# Designing a nanobody against a Vibrio DUF3024 protein

The target, a DUF3024 domain-containing protein from Vibrio, or possibly one domain of it: MSVSQMAIGRLYKSIELLCGQRNANVSVELGKCLYEPLEDGIELYQAHFLLDSQHSEYTSPVAKISYDSQSQLWQFYVPKSGDDELTWVPYQALPTTNNLENILDLLESDPSGCFWS

The starting binder, a 122-residue nanobody: QVQLVESGGGLVQPGGSLRLSCAASGFTGSINLAGWYRQAPGKQRELVARFAGTIYITYADSVKGRFTISGDNAKNTVYLQMNSLKPEDTAVYYCNAPLRPSPTRPGVKEYWGQGTQVTVSS

This is the structural model for those sequences.
Amino acid sequence: MSVSQMAIGRLYKSIELLCGQRNANVSVELGKCLYEPLEDGIELYQAHFLLDSQHSEYTSPVAKISYDSQSQLWQFYVPKSGDDELTWVPYQALPTTNNLENILDLLESDPSGCFWS
Amino acid sequence: QVQLVESGGGLVQPGGSLRLSCAASGFTGSINLAGWYRQAPGKQRELVARFAGTIYITYADSVKGRFTISGDNAKNTVYLQMNSLKPEDTAVYYCNAPLRPSPTRPGVKEYWGQGTQVTVSS
Repeated sequence: MSVSQMAIGRLYKSIELLCGQRNANVSVELGKCLYEPLEDGIELYQAHFLLDSQHSEYTSPVAKISYDSQSQLWQFYVPKSGDDELTWVPYQALPTTNNLENILDLLESDPSGCFWS
Repeated sequence: QVQLVESGGGLVQPGGSLRLSCAASGFTGSINLAGWYRQAPGKQRELVARFAGTIYITYADSVKGRFTISGDNAKNTVYLQMNSLKPEDTAVYYCNAPLRPSPTRPGVKEYWGQGTQVTVSS
């Protein structure tokens, strides 16, 4: 198993735990944490489910995390605001890091309130 | 409409084997993340097995070494091979996956099957 595959495996484990803990502790009106695996990372989403049994849920993008094997850095993206199309842009406060825990801490603490709105 | 449909449950003696299938339809792309959960009467639903991509697979401690999860994206099907079955494996087994319902809108939604009954008794 390559260094990249080990890094991606660790990412998946970490995101499973983050989503699991969030989903256990957050009401359905605040959204459910879901992710989609990518070859080099993940895309993180929040699925909103209204309590009205007739209402469809909708999904908002939250973040993208990818691993660049050449630089050995994690890349952290957020959705570009105001667009109908999803465009991932670097998160200005921490666009890259060599420590995945820095990204996970930001997602958990949400210091600007923008990830889980 | 996205659907997950489980099959392969039934009655089996202790020590026997079953293979569960979960057929997915009505979605876009591949099944990149999926799992099996089970719920016995009077108990909370628990994770049995789950995969993300080809490299991350998780099993409940109670099934490690006995159960194997796999996927076949050519058939849009997720499998659970259950060997060395015990009475405590008796439960309704549910398939779960986040799947893309739309080719044009981003994101996944979470889907559940209706479940298939597995009964292990002498």

The site spans a target helix carrying Y12, K13 and E16, and neighboring strands carrying L34, Y35, E36, P37 and Y45. The binder's CDR2 loop lies against the helix, while CDR1 and CDR3 meet the strands.

All structures and binding outcomes here are computed predictions, not laboratory measurements. Residues are numbered sequentially along each chain, without an antibody numbering scheme. Every mutation is in the binder, and each trial is compared with the working design, the best one so far.

## 1. What does R50→K/G107→D do?

R50→K/G107→D is predicted to bind far worse. In the starting design, R50 in CDR2 forms a salt bridge with the target's E16, and G107 in CDR3 only grazes the target's Y45 and T59. Lysine keeps the charge with less reach, while aspartate adds a charge where there was no side chain. The variant has no reliable pose, so either mutation could be responsible.

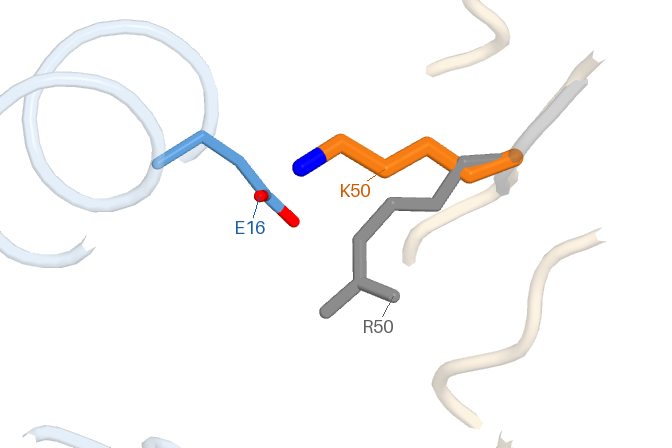
R50→K near the target's E16, with the variant laid onto the earlier pose, the old side chain in gray, the new one in orange and the target in blue. In every panel, a dashed line is a polar contact in that particular model; some don't hold up in repeat predictions, and the text doesn't count them.

## 2. How does R100→Y fare?

R100→Y underperforms in silico by a wide margin. This CDR3 arginine lies against the target's E36 and pairs with its negative charge, which a neutral tyrosine cannot do. Losing that salt bridge is a plausible cause, although the modelled complex is too uncertain to show what tyrosine does instead.

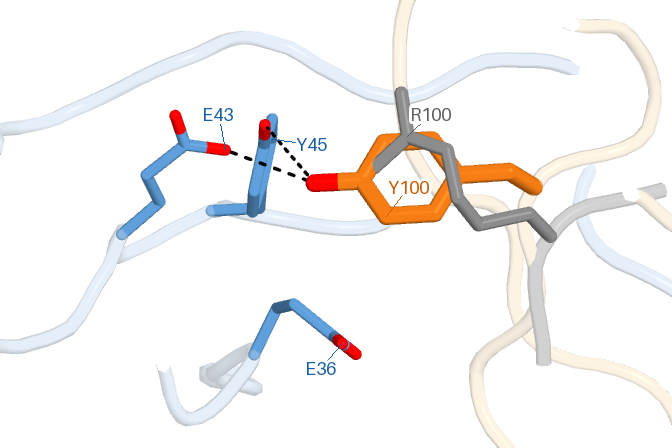
R100→Y with the target's E36, E43 and Y45.

## 3. What follows from G53→R/T58→I?

G53→R/T58→I is expected to enhance affinity greatly. Glycine at this CDR2 position hardly reaches the target's Y12 and P37. Arginine packs against both, extends to L38 and E39, and hydrogen bonds to the backbone of P37 and L38. The binder's neighboring A52 also gains contact with P37.

Position 58 has no lasting target contact as either threonine or isoleucine. The contacts therefore point to arginine, but this trial cannot separate the two mutations. Both enter the working design.

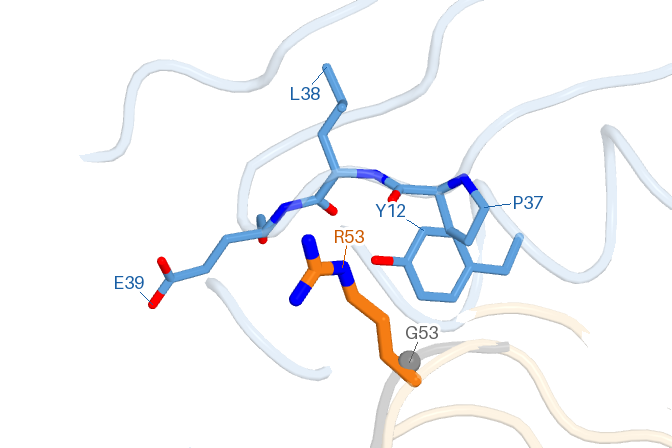
G53→R with the target's Y12, P37, L38 and E39.

## 4. What happens with R50→A/R53→N?

With R50→A/R53→N, predicted affinity is much lower. Two long, positive CDR2 side chains become short and neutral, and the binder shifts on the target. A50 loses the salt bridge to the target's E16 and touches its F49 instead. N53 packs against and hydrogen bonds to the backbone of the target's Y35, giving up arginine's contacts around P37. Either loss could have unsettled the pose.

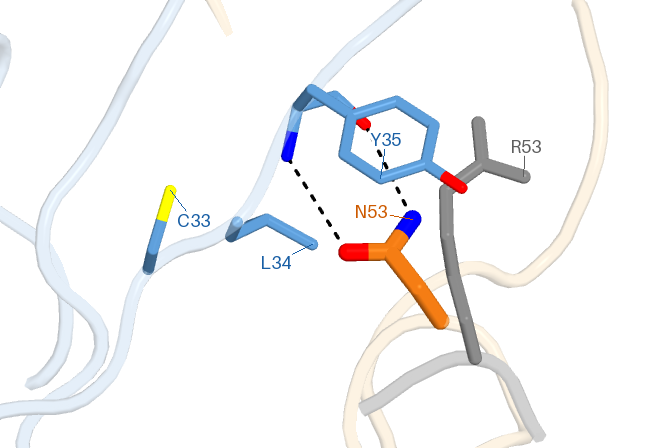
R53→N with the target's C33, L34 and Y35, the old binder laid onto the new pose.

## 5. Where does R53→Q/Y56→F lead?

R53→Q/Y56→F is predicted to bind much worse. Glutamine still touches the target's Y12 and P37, but lacks arginine's backbone hydrogen bonds and its contacts with L38 and E39. At CDR2 position 56, phenylalanine drops the hydroxyl yet lies against the same target residues as tyrosine: Y12, K13 and E16. The larger visible loss is at 53, though a cost at 56 cannot be excluded.

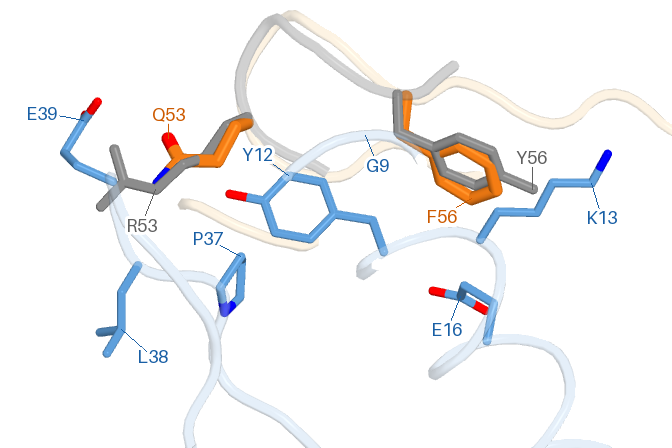
R53→Q and Y56→F with the target's G9, Y12, K13, E16, P37, L38 and E39.

## 6. What is the effect of Y56→H/P106→D?

Y56→H/P106→D is expected to reduce affinity sharply. The smaller histidine ring keeps the target's Y12 and K13 but no longer reaches E16, and the binder's R50 stops packing against E16 too. In CDR3, aspartate gives up proline's contact with the target's L86, and the backbone of G107 loses a hydrogen bond it makes to the target's Y45 in the working design. With both loops disturbed, the cost cannot be assigned to one.

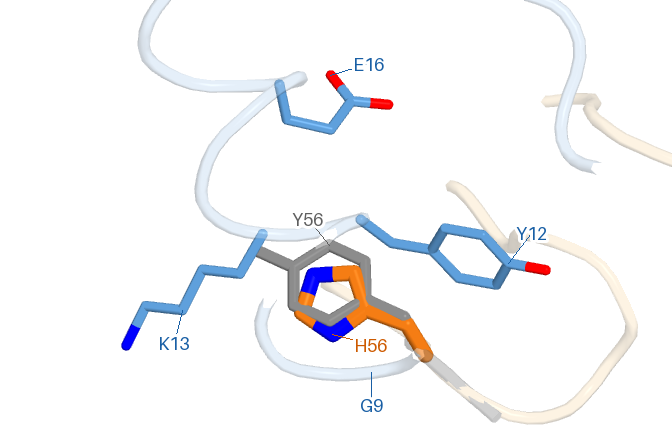
Y56→H with the target's G9, Y12, K13 and E16.

## 7. How does L33→W/G107→S compare?

L33→W/G107→S underperforms heavily in silico. Leucine in CDR1 rests on the target's Y35 and P37. Tryptophan keeps those contacts and adds hydrogen bonds to E16 and Y35, while serine at 107 packs against the target's Y45 in place of glycine's backbone hydrogen bond.

Elsewhere, the binder's R100 loses its salt bridge to the target's E36, and R50 its packing against E16. The added bulk may disturb neighboring contacts enough to outweigh the new hydrogen bonds.

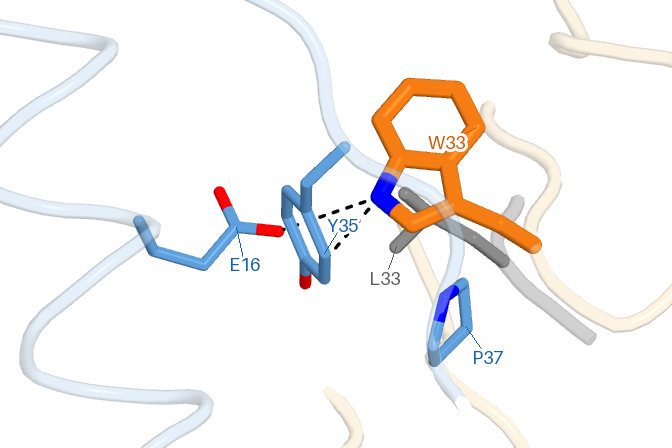
L33→W with the target's E16, Y35 and P37.

## 8. What does R100→Y do in the current working design?

R100→Y is predicted to bind worse here as well, though less drastically than in trial 2. Arginine now forms salt bridges with both E36 and E43 of the target. Tyrosine packs against E36 and hydrogen bonds to E43 and Y45, while the binder's G107 loses its bond to Y45. Neutral hydrogen bonds seem an incomplete substitute for charge pairing at this acidic patch.

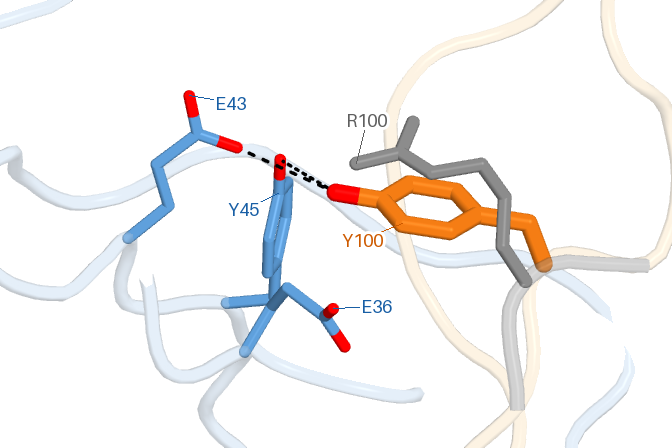
R100→Y in the working design, with the target's E36, E43 and Y45.

## 9. What comes of R53→L?

Predicted affinity is far lower with R53→L. Leucine still packs against the target's Y12, P37 and L38, but it falls short of E39 and has no side-chain donor for the backbone hydrogen bonds. This single mutation isolates arginine's value. Together with the asparagine and glutamine variants, it suggests that the position needs both length and a hydrogen-bonding tip, perhaps helped by positive charge near the target's E39.

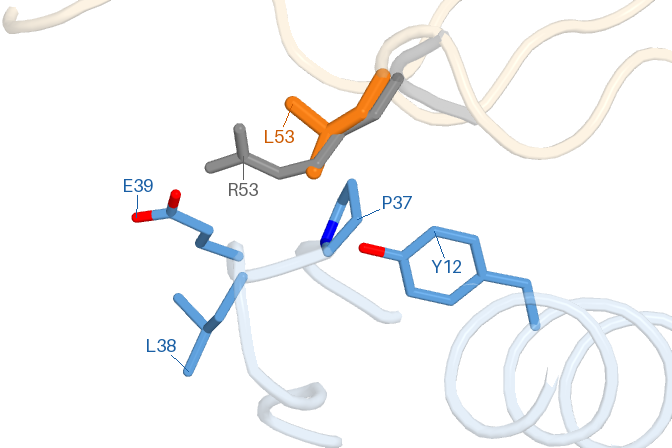
R53→L with the target's Y12, P37, L38 and E39.

## 10. How does Y56→I perform?

Y56→I is expected to reduce affinity. Like histidine earlier, isoleucine holds on to the target's Y12 and K13 and loses E16. A long, flat ring probably covers this helix face better than a short, branched side chain. Whether tyrosine's hydroxyl matters remains open, since phenylalanine appears only alongside another mutation.

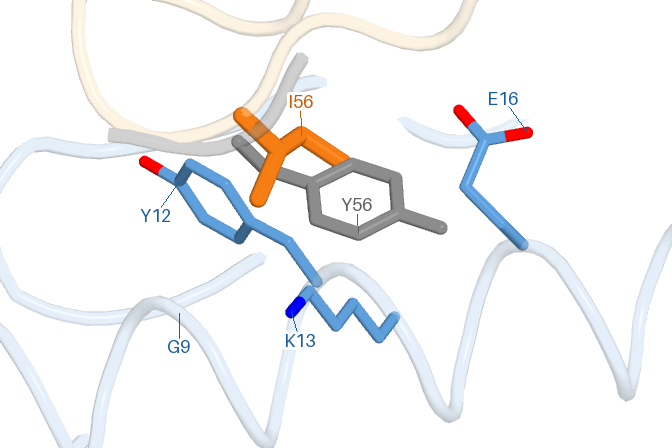
Y56→I with the target's G9, Y12, K13 and E16.

## 11. What happens with P106→G?

P106→G leaves predicted affinity about the same. Glycine loses proline's contact with the target's L86. The binder's G107 also loses its hydrogen bond to the target's Y45, while V108 gains packing there. Neither lost contact appears essential, and the working design keeps proline.

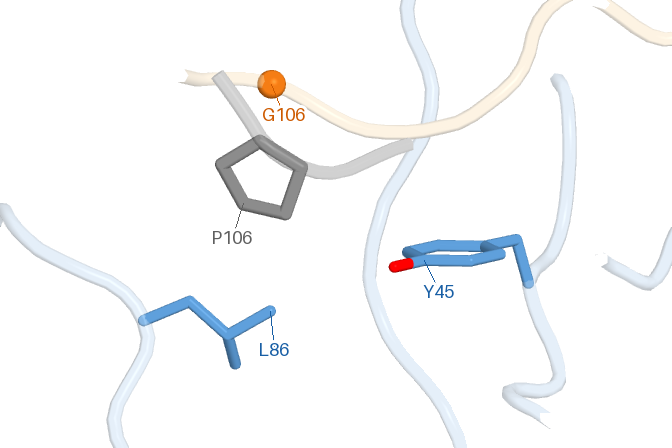
P106→G with the target's Y45 and L86.

## 12. What is the result of A52→G?

A52→G is predicted to bind far worse, and no dependable pose emerges. Alanine's methyl group in CDR2 sits against the target's Y12 and P37. Removing it may leave a gap between those rings, and glycine may also loosen the loop that carries the binder's R53.

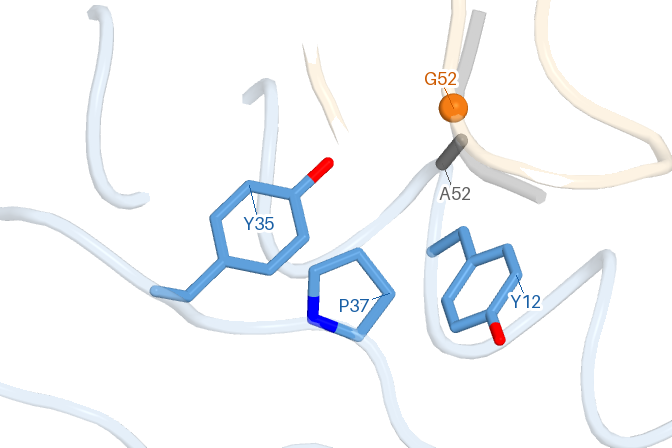
A52→G with the target's Y12, Y35 and P37.

## 13. What does P106→F do?

P106→F performs about as well in silico as the working design. Phenylalanine keeps the contact with the target's L86 and adds Y45 and P61, yet the extra packing brings no clear predicted benefit. Since glycine is tolerated too, this position probably contributes little. Proline stays.

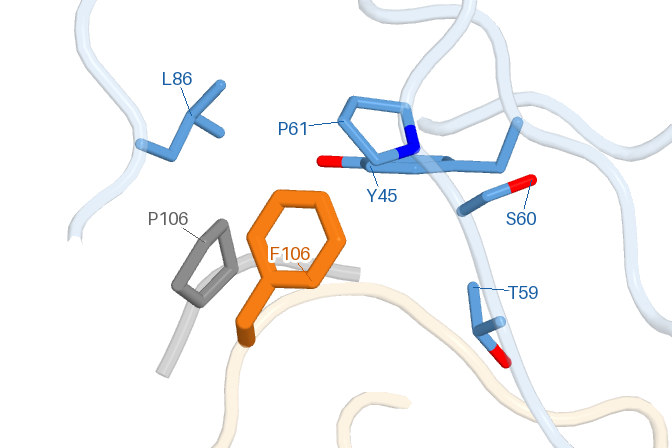
P106→F with the target's Y45, T59, S60, P61 and L86.

## 14. How does A52→W/G107→Y fare?

A52→W/G107→Y is expected to reduce affinity severely. Large rings replace two tiny residues that lie close to the target, A52 against Y12 and P37, and G107 with its backbone bonded to Y45. Crowding at either place is plausible, but the pose is too uncertain to show which.

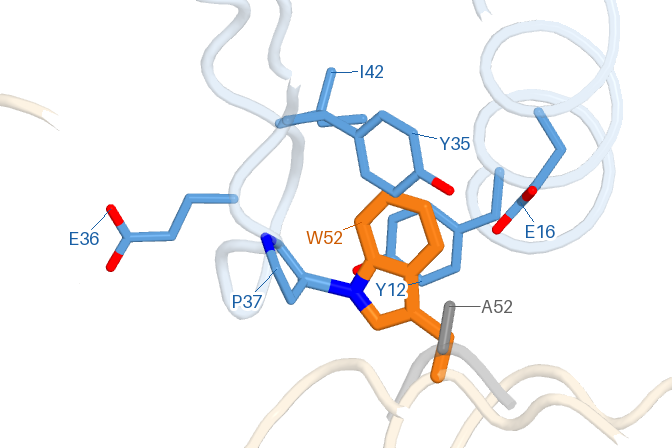
A52→W with the target's Y12, E16, Y35, E36, P37 and I42.

## 15. What follows from L33→W/R100→K?

For L33→W/R100→K, predicted affinity is much lower. Tryptophan again packs against the target's Y35 and P37 and hydrogen bonds to E16 and Y35. Lysine, though positive, makes no lasting target contact, so the salt bridges to E36 and E43 disappear. Arginine's longer reach and broader tip may be needed. However, both tryptophan variants lose the E36 bridge, so lysine may not be the only cause.

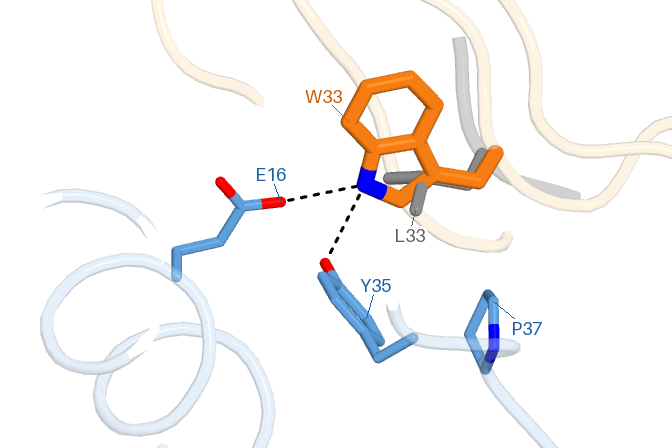
L33→W, here paired with R100→K, with the target's E16, Y35 and P37.

## 16. What is the effect of P98→I?

P98→I outperforms the working design in silico. Proline at this CDR3 position only brushes the target's Y35, whereas isoleucine packs against its L34, a good match between two nonpolar side chains. The binder's I55 gains contact with the target's G9 and its V108 with Y45, while its E110 stops packing against K32. The L34 contact is the likeliest source of the gain, though removing proline also frees the backbone. I98 joins the working design.

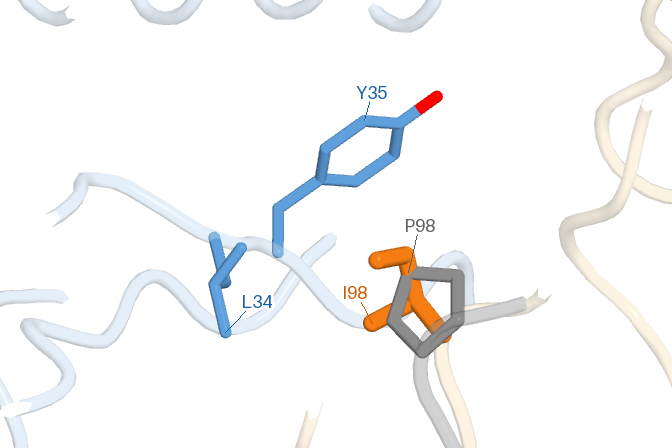
P98→I with the target's L34 and Y35.

## 17. Where does A52→D lead?

A52→D is predicted to bind much worse. Aspartate keeps contact with the target's Y12 and hydrogen bonds to Y35, but it leaves P37 and brings a negative charge close to E16. The binder's R53 also loses its bond to the backbone of P37, and I55 its contact with G9. Charge repulsion probably adds to a poor fit. Taken with the glycine and tryptophan variants, this suggests a snug, nonpolar spot suited to a methyl group.

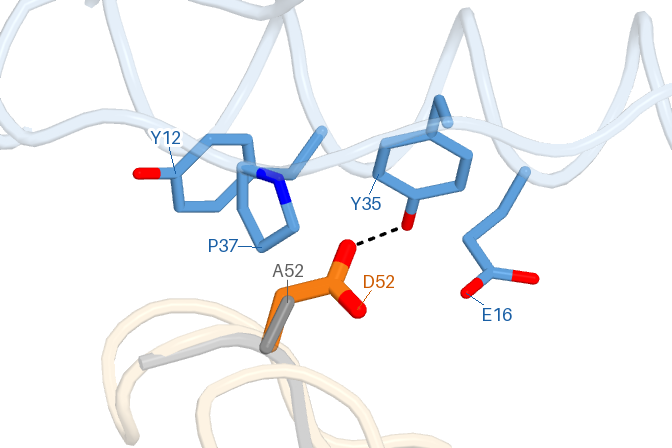
A52→D with the target's Y12, E16, Y35 and P37.

## The final design and what this target wants

The best design overall carries G53→R/T58→I/P98→I. It has a confidently modelled interface and is predicted to bind far better than the starting nanobody.

Its sequence: QVQLVESGGGLVQPGGSLRLSCAASGFTGSINLAGWYRQAPGKQRELVARFARTIYIIYADSVKGRFTISGDNAKNTVYLQMNSLKPEDTAVYYCNAILRPSPTRPGVKEYWGQGTQVTVSS

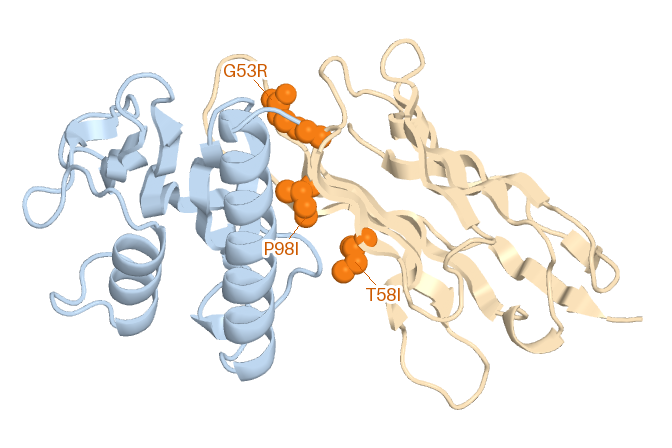
The whole final complex, with the target in pale blue, the binder in pale orange and the side chains that differ from the start as orange spheres.

The predictions favor a binder whose CDR2 fits closely around the target's Y12 and P37. That means a small, nonpolar alanine at 52, a long arginine at 53 that hydrogen bonds to the target backbone, and tyrosine at 56 against the helix. They also favor arginine at 100, facing the target's E36, and isoleucine at 98, against its L34. The binder's R50 pairs with the target's E16, L33 rests on Y35 and P37, and G107 bonds to Y45. All three look worth keeping, although each is changed only in double mutations.

Position 106 tolerates glycine or phenylalanine, and I58 has no demonstrated role. The predictions argue against shortening or neutralizing the interface arginines, placing an acid near the target's E16, or adding bulk at binder positions 33, 52 and 107. New hydrogen bonds or extra packing are no guarantee of higher predicted affinity, especially when they come at the cost of existing salt bridges.